The target is a type II toxin-antitoxin system RelE/ParE family toxin from Alphaproteobacteria.

Target sequence: MKPYRVRYRPQAEADLDAIHDWLANVASTSRADAYVDQIIAHCDSFADLPHRGTMRDDLAPGLRTTPWRKRLTIGFRVFEEVREVAVVFIAWRGRNIDDIAELD

Starting binder sequence: MKKNEFLNIPEYKKVFRELMRLKREAKEAVKKDPKKARELVKEILEIGKEYPEKEHMAKRLARLILAELAAA

Here is the predicted structure of the unmutated complex.
Amino acid sequence: MKPYRVRYRPQAEADLDAIHDWLANVASTSRADAYVDQIIAHCDSFADLPHRGTMRDDLAPGLRTTPWRKRLTIGFRVFEEVREVAVVFIAWRGRNIDDIAELD
Amino acid sequence: MKKNEFLNIPEYKKVFRELMRLKREAKEAVKKDPKKARELVKEILEIGKEYPEKEHMAKRLARLILAELAAA
């Protein structure tokens, strides 16, 4: 069975950009690079275990969410036919994600 | 470098980091050196052409910087 491939939707890339920008401003670009690298590495692990997280069909069909390091909620969808995990958003905890689900 | 439809993990991280560097430099140049800011936008767009997986991000960043140039 082929492993899943992880892809990043435009909103998720914008979220990574915003997280990087924030951390670069409050700390350093080096720390921002490292933090984003860790987020990307974690998301890439979905290739091996794609059916993780909490199902949030109430927000959008097929949406799953998982927390990361108490600060972030990562939203993703699994597409079985193409064996792809699409990272849809990467949001600070408490952020309103209803608008993000509609972009799906 | 030839186009690569899908980046491996180290390449994805490296290209993302380079785009962030170029974005920050371009935004810093918008008011004091708008010609440099436009040159950096071209570099951002070239990365999107070289790495198709990053094309959407590159275009978004370019649009942001060009909008700041127009407002300046």

All structures and outcomes here are a structural model's predictions, plausible but not verified by experiment.

The first step makes the substitutions K13E and K54R in the starting binder, which serves as the parent sequence until a variant beats it. Binder K13, on helix 1, lies against target D37 and I40, and loop residue K54 forms a salt bridge with target E13. The variant scores far below the parent sequence, and the model cannot place it reliably. A new carboxylate beside target D37 is a likely source of repulsion, though the two substitutions are not tested separately.

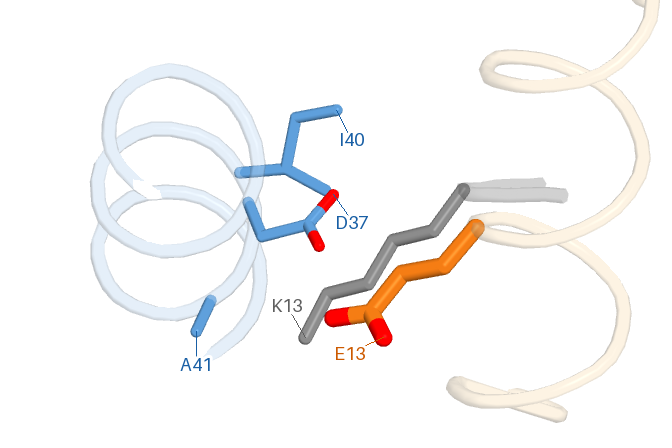
Binder K13E beside target D37, I40 and A41, with the old side chain gray, the new one orange and target residues blue. Here and below, any dashes link polar atoms that lie close in one sampled model; the text counts only contacts that most of the models share.

The next step pairs F6P with R17N. The binder's F6, in a loop, rests on target R7, while its R17, on helix 1, forms salt bridges with target D33 and D37. By the model, this design is far less likely to bind. Proline still meets R7, but asparagine offers only a hydrogen bond to D37, and binder R24 loses its links to target D21 and N25. A short, neutral side chain probably serves the two aspartates poorly, although proline may also distort the loop.

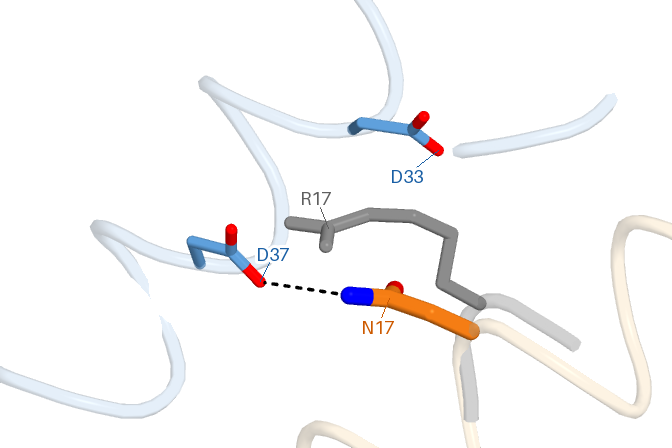
Binder R17N beside target D33 and D37.

I9T and E50D follow. Binder I9, on helix 1, touches target D44, whereas E50, on the binder's helix 2, has no lasting target contact. The pair outperforms the parent sequence in silico, and both substitutions are carried forward. Threonine stays against D44 and adds a hydrogen bond to it, binder D50 has no steady partner, and binder R24 gains contact with target T29. Less hydrophobic bulk beside an aspartate is a plausible benefit, but E50D may contribute.

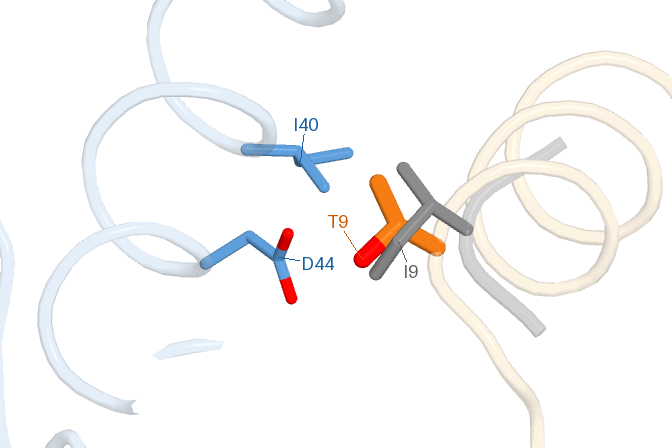
Binder I9T with target I40 and D44.

E53Y and K54E alter neighbors in a binder loop, where E53 forms a salt bridge with target R7 and K54 forms one with target E13. The result scores far below the parent sequence, with no dependable binding geometry. Tyrosine cannot replace the charge pairing with R7, and the new glutamate would face an acidic target residue. Either could be responsible.

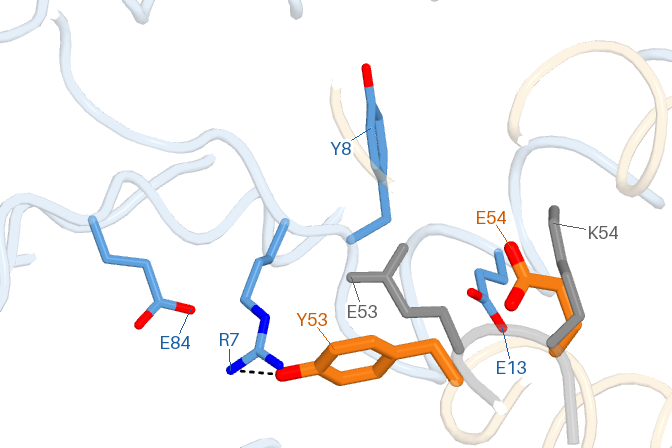
Binder E53Y and K54E with target R7, Y8, E13 and E84.

F16H and R24I both fall on binder helix 1. F16 nestles among target L16, D17, H20 and V36. Binder R24 pairs with target D21, hydrogen-bonds to N25 and touches T29. This variant underperforms by a wide margin in silico, and no convincing complex emerges. Histidine is smaller and more polar than phenylalanine, and isoleucine cannot make arginine's polar bonds, so both sites may suffer.

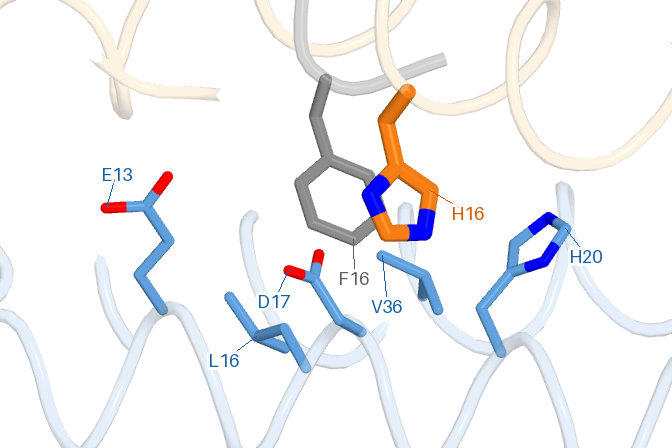
Binder F16H among target E13, L16, D17, H20 and V36.

Next come F6Y and M20I. Binder F6 lies along target R5 and R7, and M20, on binder helix 1, lies against target D17 and H20. The design scores about level with the parent sequence, which is retained. Tyrosine keeps both arginine contacts, touches target V6 and hydrogen-bonds to its backbone, while isoleucine meets the same residues as methionine. The added bond brings no evident net gain in this pairing.

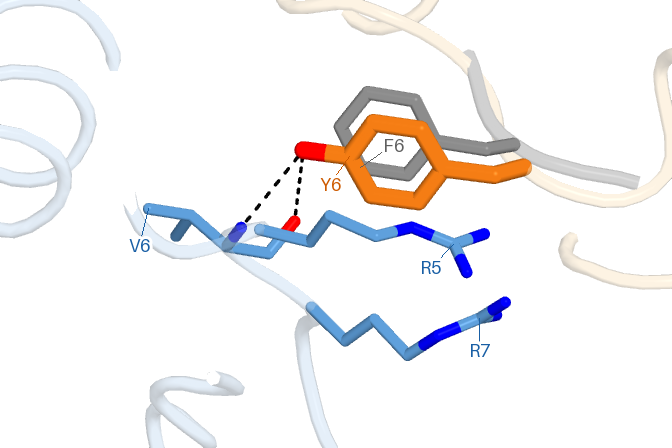
Binder F6Y alongside target R5, V6 and R7.

Another step combines Y12F and L61V. Binder Y12, on helix 1, sits against target Y8 and I40 and hydrogen-bonds to target E13. L61, on binder helix 3, only grazes target D17. The model rates the variant far less likely to bind. Phenylalanine contacts target Y8, E13, L16 and I40 without the hydrogen bond, valine remains marginal, and binder M57 loses contact with E13. The missing hydroxyl may matter, as may valine's weak preference for helices.

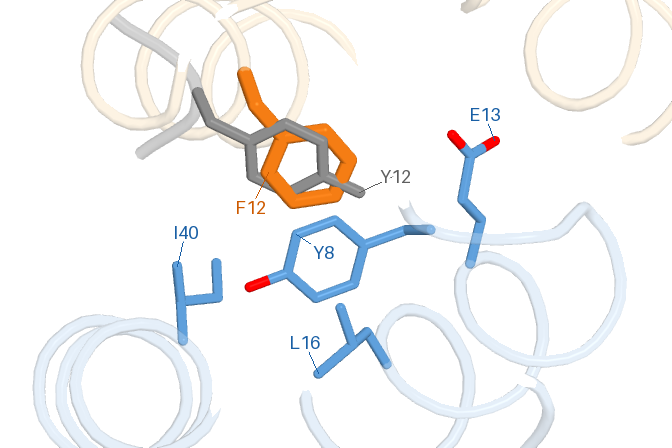
Binder Y12F with target Y8, E13, L16 and I40.

F16I and M20I put isoleucine on successive turns of binder helix 1. Both original residues touch target D17 and H20, and F16 also reaches target L16 and V36. The design scores below the parent sequence, and the binder shifts. Its I16 now meets target Y8 and I40, while its I20 adds target L16. Binder K13 and R17 find new contacts, but F6 leaves target R5 and R7, and T9 loses its hydrogen bond. Since M20I was tolerated earlier, losing the aromatic ring is the likelier cause.

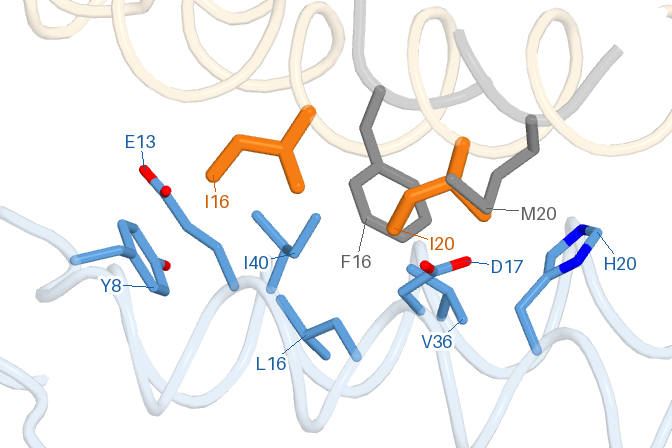
Binder F16I and M20I with target Y8, E13, L16, D17, H20, V36 and I40.

Y12F is then paired with M57D. Both binder positions engage target E13, Y12 through its hydroxyl and M57, on helix 3, through packing. The combination underperforms the parent sequence in silico. Phenylalanine keeps the ring contacts without the hydrogen bond, aspartate lands close to target E13 and D17, and binder R17 loses its salt bridge to target D33. Repulsion between carboxylates and the lost hydroxyl are both reasonable explanations.

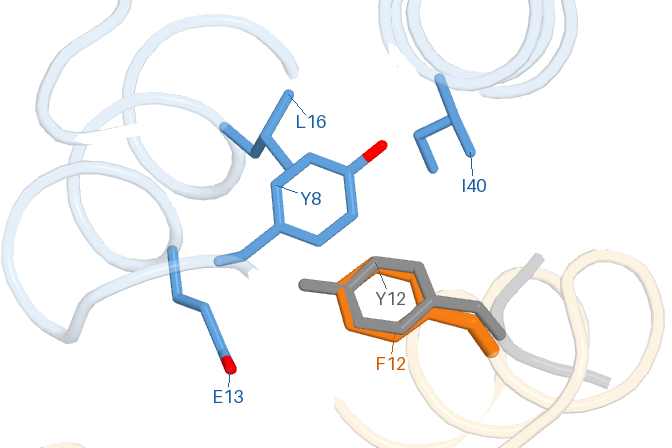
Target Y8, E13, L16 and I40 around the binder's Y12F substitution.

Y12R and R17E change the charges along binder helix 1. Y12 contacts target Y8, E13 and I40, and R17 pairs with target D33 and D37. Binding is far less likely, by the model, which finds no trustworthy placement. Glutamate would confront two aspartates, and a flexible arginine may fill the tyrosine's site poorly even with target E13 nearby.

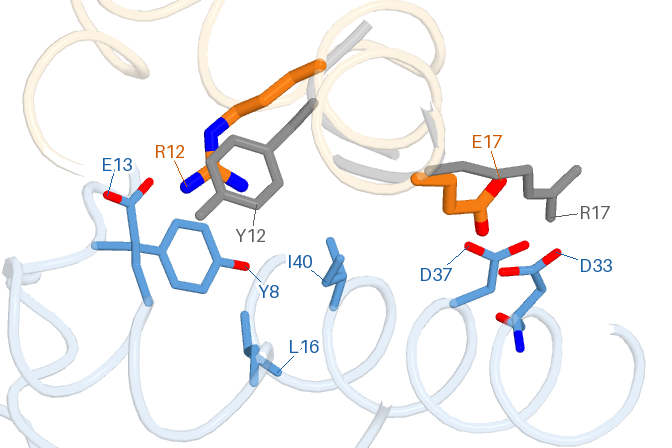
Binder Y12R and R17E, laid onto the parent sequence's pose, with target Y8, E13, L16, D33, D37 and I40.

The following step makes T9A and M57L. Binder T9 touches and hydrogen-bonds to target D44, and binder M57 leans on target E13. This design scores above the parent sequence and replaces it. Alanine still touches D44 and leucine still touches E13, while binder R60 loses its packing against target D17. The contacts do not explain the gain, though they suggest that threonine's hydrogen bond is dispensable. Alanine's strong preference for helices may help.

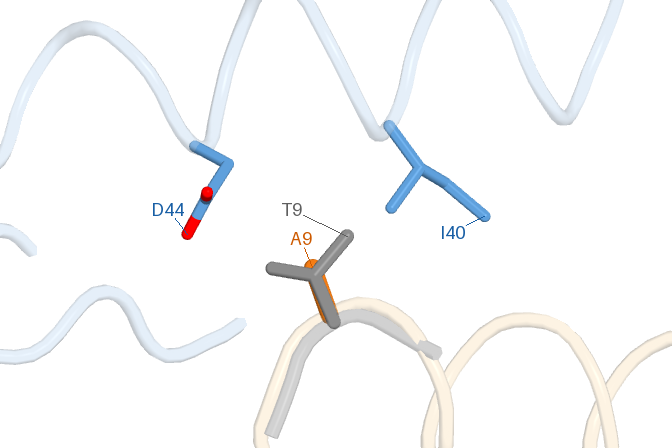
Binder T9A with target I40 and D44.

F16H is now combined with R24L. Binder F16 occupies the patch formed by target L16, D17, H20 and V36, and binder R24 pairs with target D21 and touches T29. The variant underperforms heavily in silico. The binder moves, leaving histidine just brushing target D17 and D21 and leucine without a stable partner. Both F16H variants also remove R24, so the cost of losing the phenyl ring cannot be separated from that of losing the salt bridge.

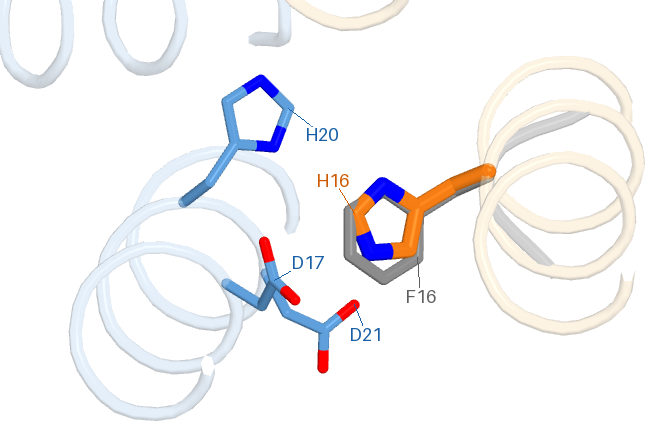
Binder F16H near target D17, H20 and D21, with the old binder laid onto the new pose.

A9Y and R24Y introduce tyrosines where binder A9 touches target D44 and binder R24 engages target D21 and T29. By the model, the result is less likely to bind. Binder Y9 spreads over target I40, A41 and D44, and binder Y24 hydrogen-bonds to target H20 and touches A24 and T29. However, the D21 salt bridge is gone and binder K13 loses target I40. The new contacts may not make up for the lost charge or for crowding near position 9.

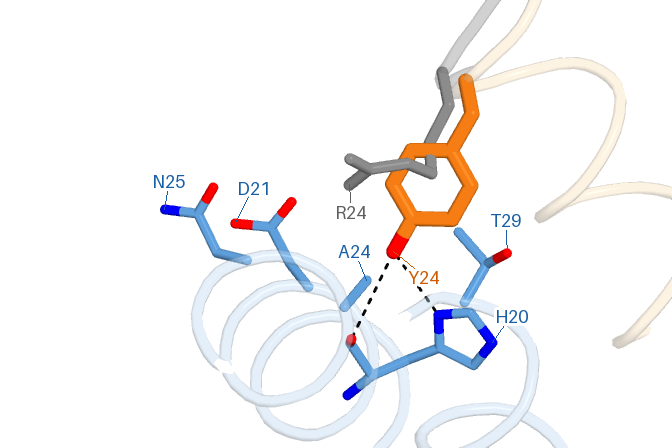
Binder R24Y with target H20, D21, A24, N25 and T29.

The next substitutions are F6Y and L61M. Binder F6 rests on target R5 and R7, and binder L61 scarcely reaches target D17. The pair scores below the parent sequence. Tyrosine again bonds to the backbone of target V6, and methionine is as peripheral as leucine, so the contacts give no clear reason. L61M might disturb the binder's own packing.

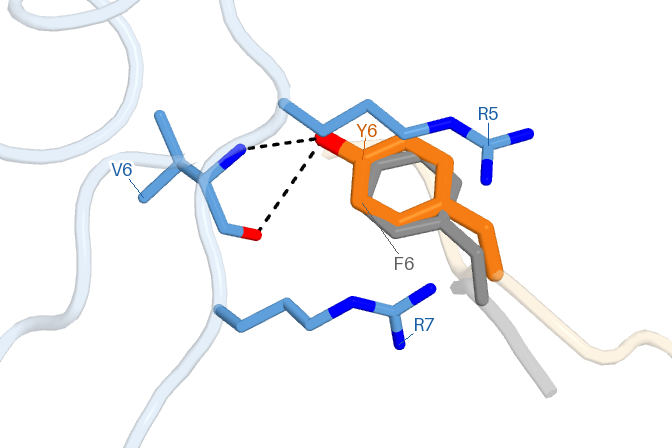
Target R5, V6 and R7 beside the binder's F6Y substitution.

R17N is tried with H56F. Binder R17 bridges target D33 and D37, and H56, on binder helix 3, sits against target P10. In silico the design underperforms severely, and its position on the target is uncertain. Both variants containing R17N fare very poorly, which points toward the lost positive charge, though it does not clear H56F.

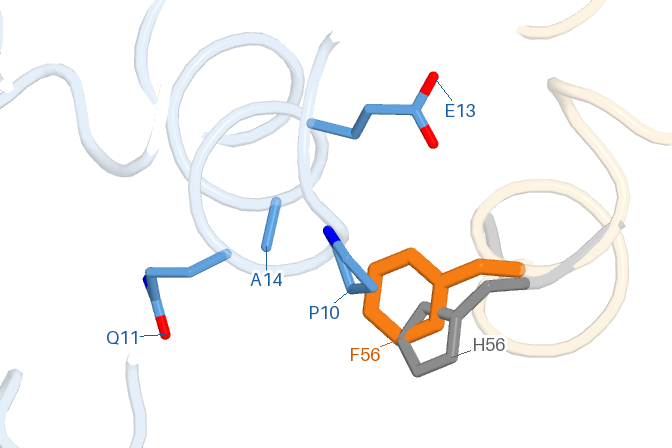
Binder H56F, laid onto the parent sequence's pose, with target P10, Q11, E13 and A14.

K35E and E53D come next. K35, on binder helix 2, has no persistent target contact, and binder E53 now only skims target R7, Y8 and E13. The variant scores below the parent sequence, even though aspartate forms a salt bridge with R7. Binder E35 has no steady partner, so the contacts leave the decline unexplained. A more negative binder may be less suited to this acidic surface.

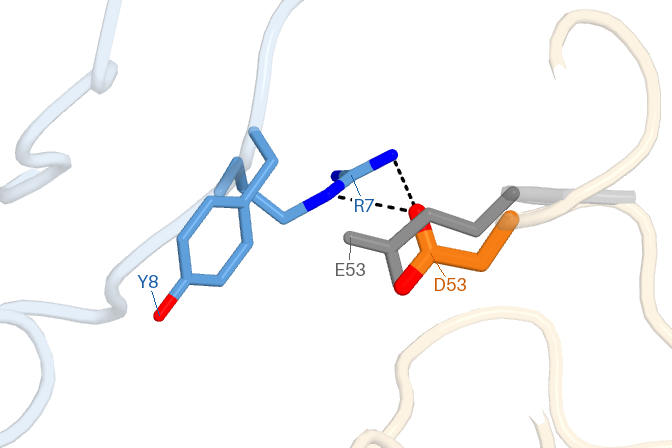
Binder E53D with target R7 and Y8.

Another step joins F6Y to K13P. Binder F6 contacts target R5 and R7, and binder K13 lies across target D37, I40 and A41. The model finds this design far less likely to bind. Proline retains only I40, tyrosine has no stable contact, binder A9 leaves target D44, and binder R17 loses its bridge to target D33. Proline lacks a backbone amide hydrogen and probably disrupts the helix that carries most of the interface.

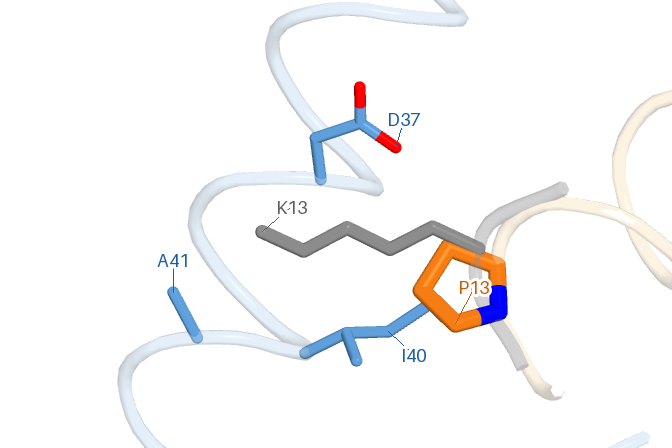
Binder K13P with target D37, I40 and A41.

Y12W is paired with M20I. Binder Y12 touches target Y8, E13 and I40 and hydrogen-bonds to E13, while binder M20 meets target D17 and H20. The variant scores about the same as the parent sequence and is not adopted. Both new residues keep those packing partners, but the hydrogen bond disappears, as do contacts with target T29, V36 and D44. Tryptophan's larger surface may offset these losses.

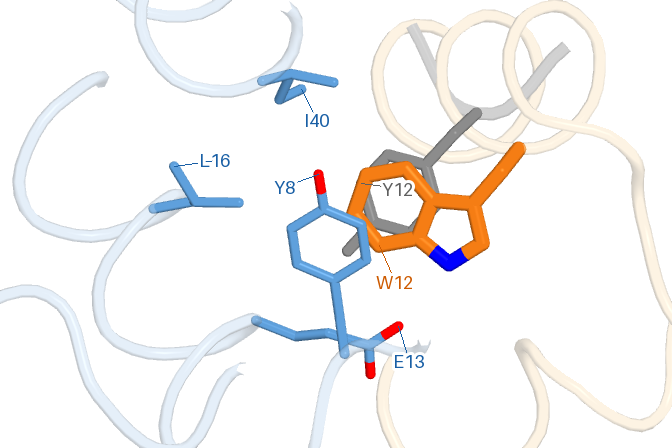
Binder Y12W among target Y8, E13, L16 and I40.

K13A and K54V replace two binder lysines. K13 lies against target D37, I40 and A41, and K54 by now makes only glancing contact with target E13. The design outperforms the parent sequence in silico, and both substitutions are kept. Alanine touches I40 alone, and valine stays marginal. Binder F6 loses target R7, Y12 loses its packing against target E13, and R17 loses its bridge to target D33, so contacts do not account for the improvement. Alanine may stabilize helix 1, and neither lysine appears necessary.

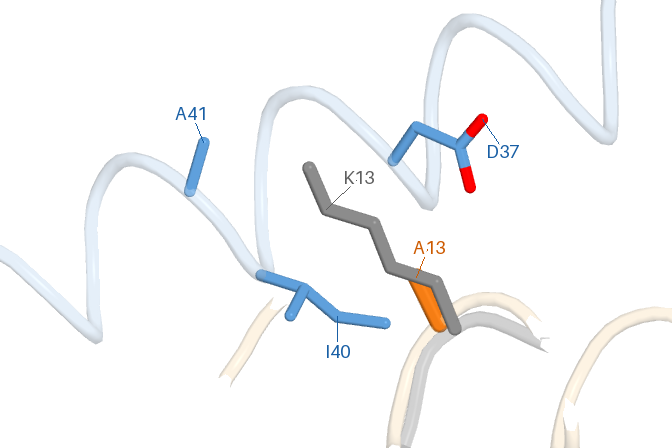
Binder K13A with target D37, I40 and A41.

This is the best design overall. It carries I9A, K13A, E50D, K54V and M57L relative to the starting binder, scores far above it, and has a confidently predicted interface.

Final binder sequence: MKKNEFLNAPEYAKVFRELMRLKREAKEAVKKDPKKARELVKEILEIGKDYPEVEHLAKRLARLILAELAAA

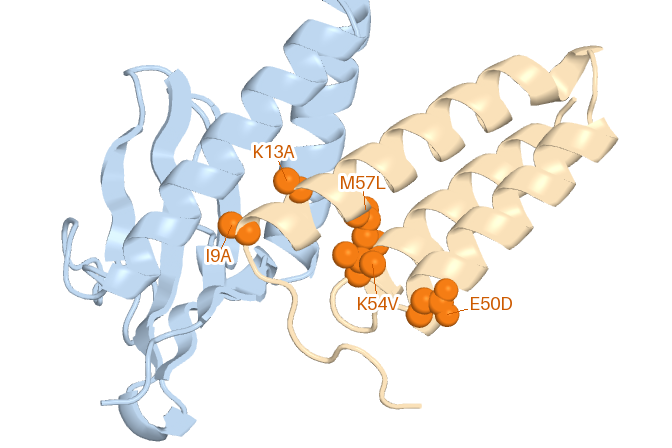
The final complex, with the target pale blue, the binder pale orange and side chains that differ from the start as orange spheres.

The predictions favor a binder whose helix 1 sets aromatic residues against the target's hydrophobic patches and positive charges against its aspartates. Position 12 suits tyrosine, which covers target Y8 and I40 and bonds to E13, although tryptophan appears tolerated. Position 16 suits phenylalanine against target L16, H20 and V36, and position 20 accepts methionine or isoleucine. Binder R17 pairs with target D37 and binder R24 with target D21, and every variant replacing either scores lower. Binder K23 and R60, never varied, add salt bridges to target D17.

Around this core, the model prefers designs with small, helix-friendly residues at binder positions 9 and 13, valine at 54 and leucine at 57 and 61, though all these preferences come from paired substitutions. It disfavors designs with acidic residues at 13, 17, 54 or 57, proline within helix 1, phenylalanine at 12, or histidine or isoleucine at 16. Extra contacts alone do not reliably improve predicted binding.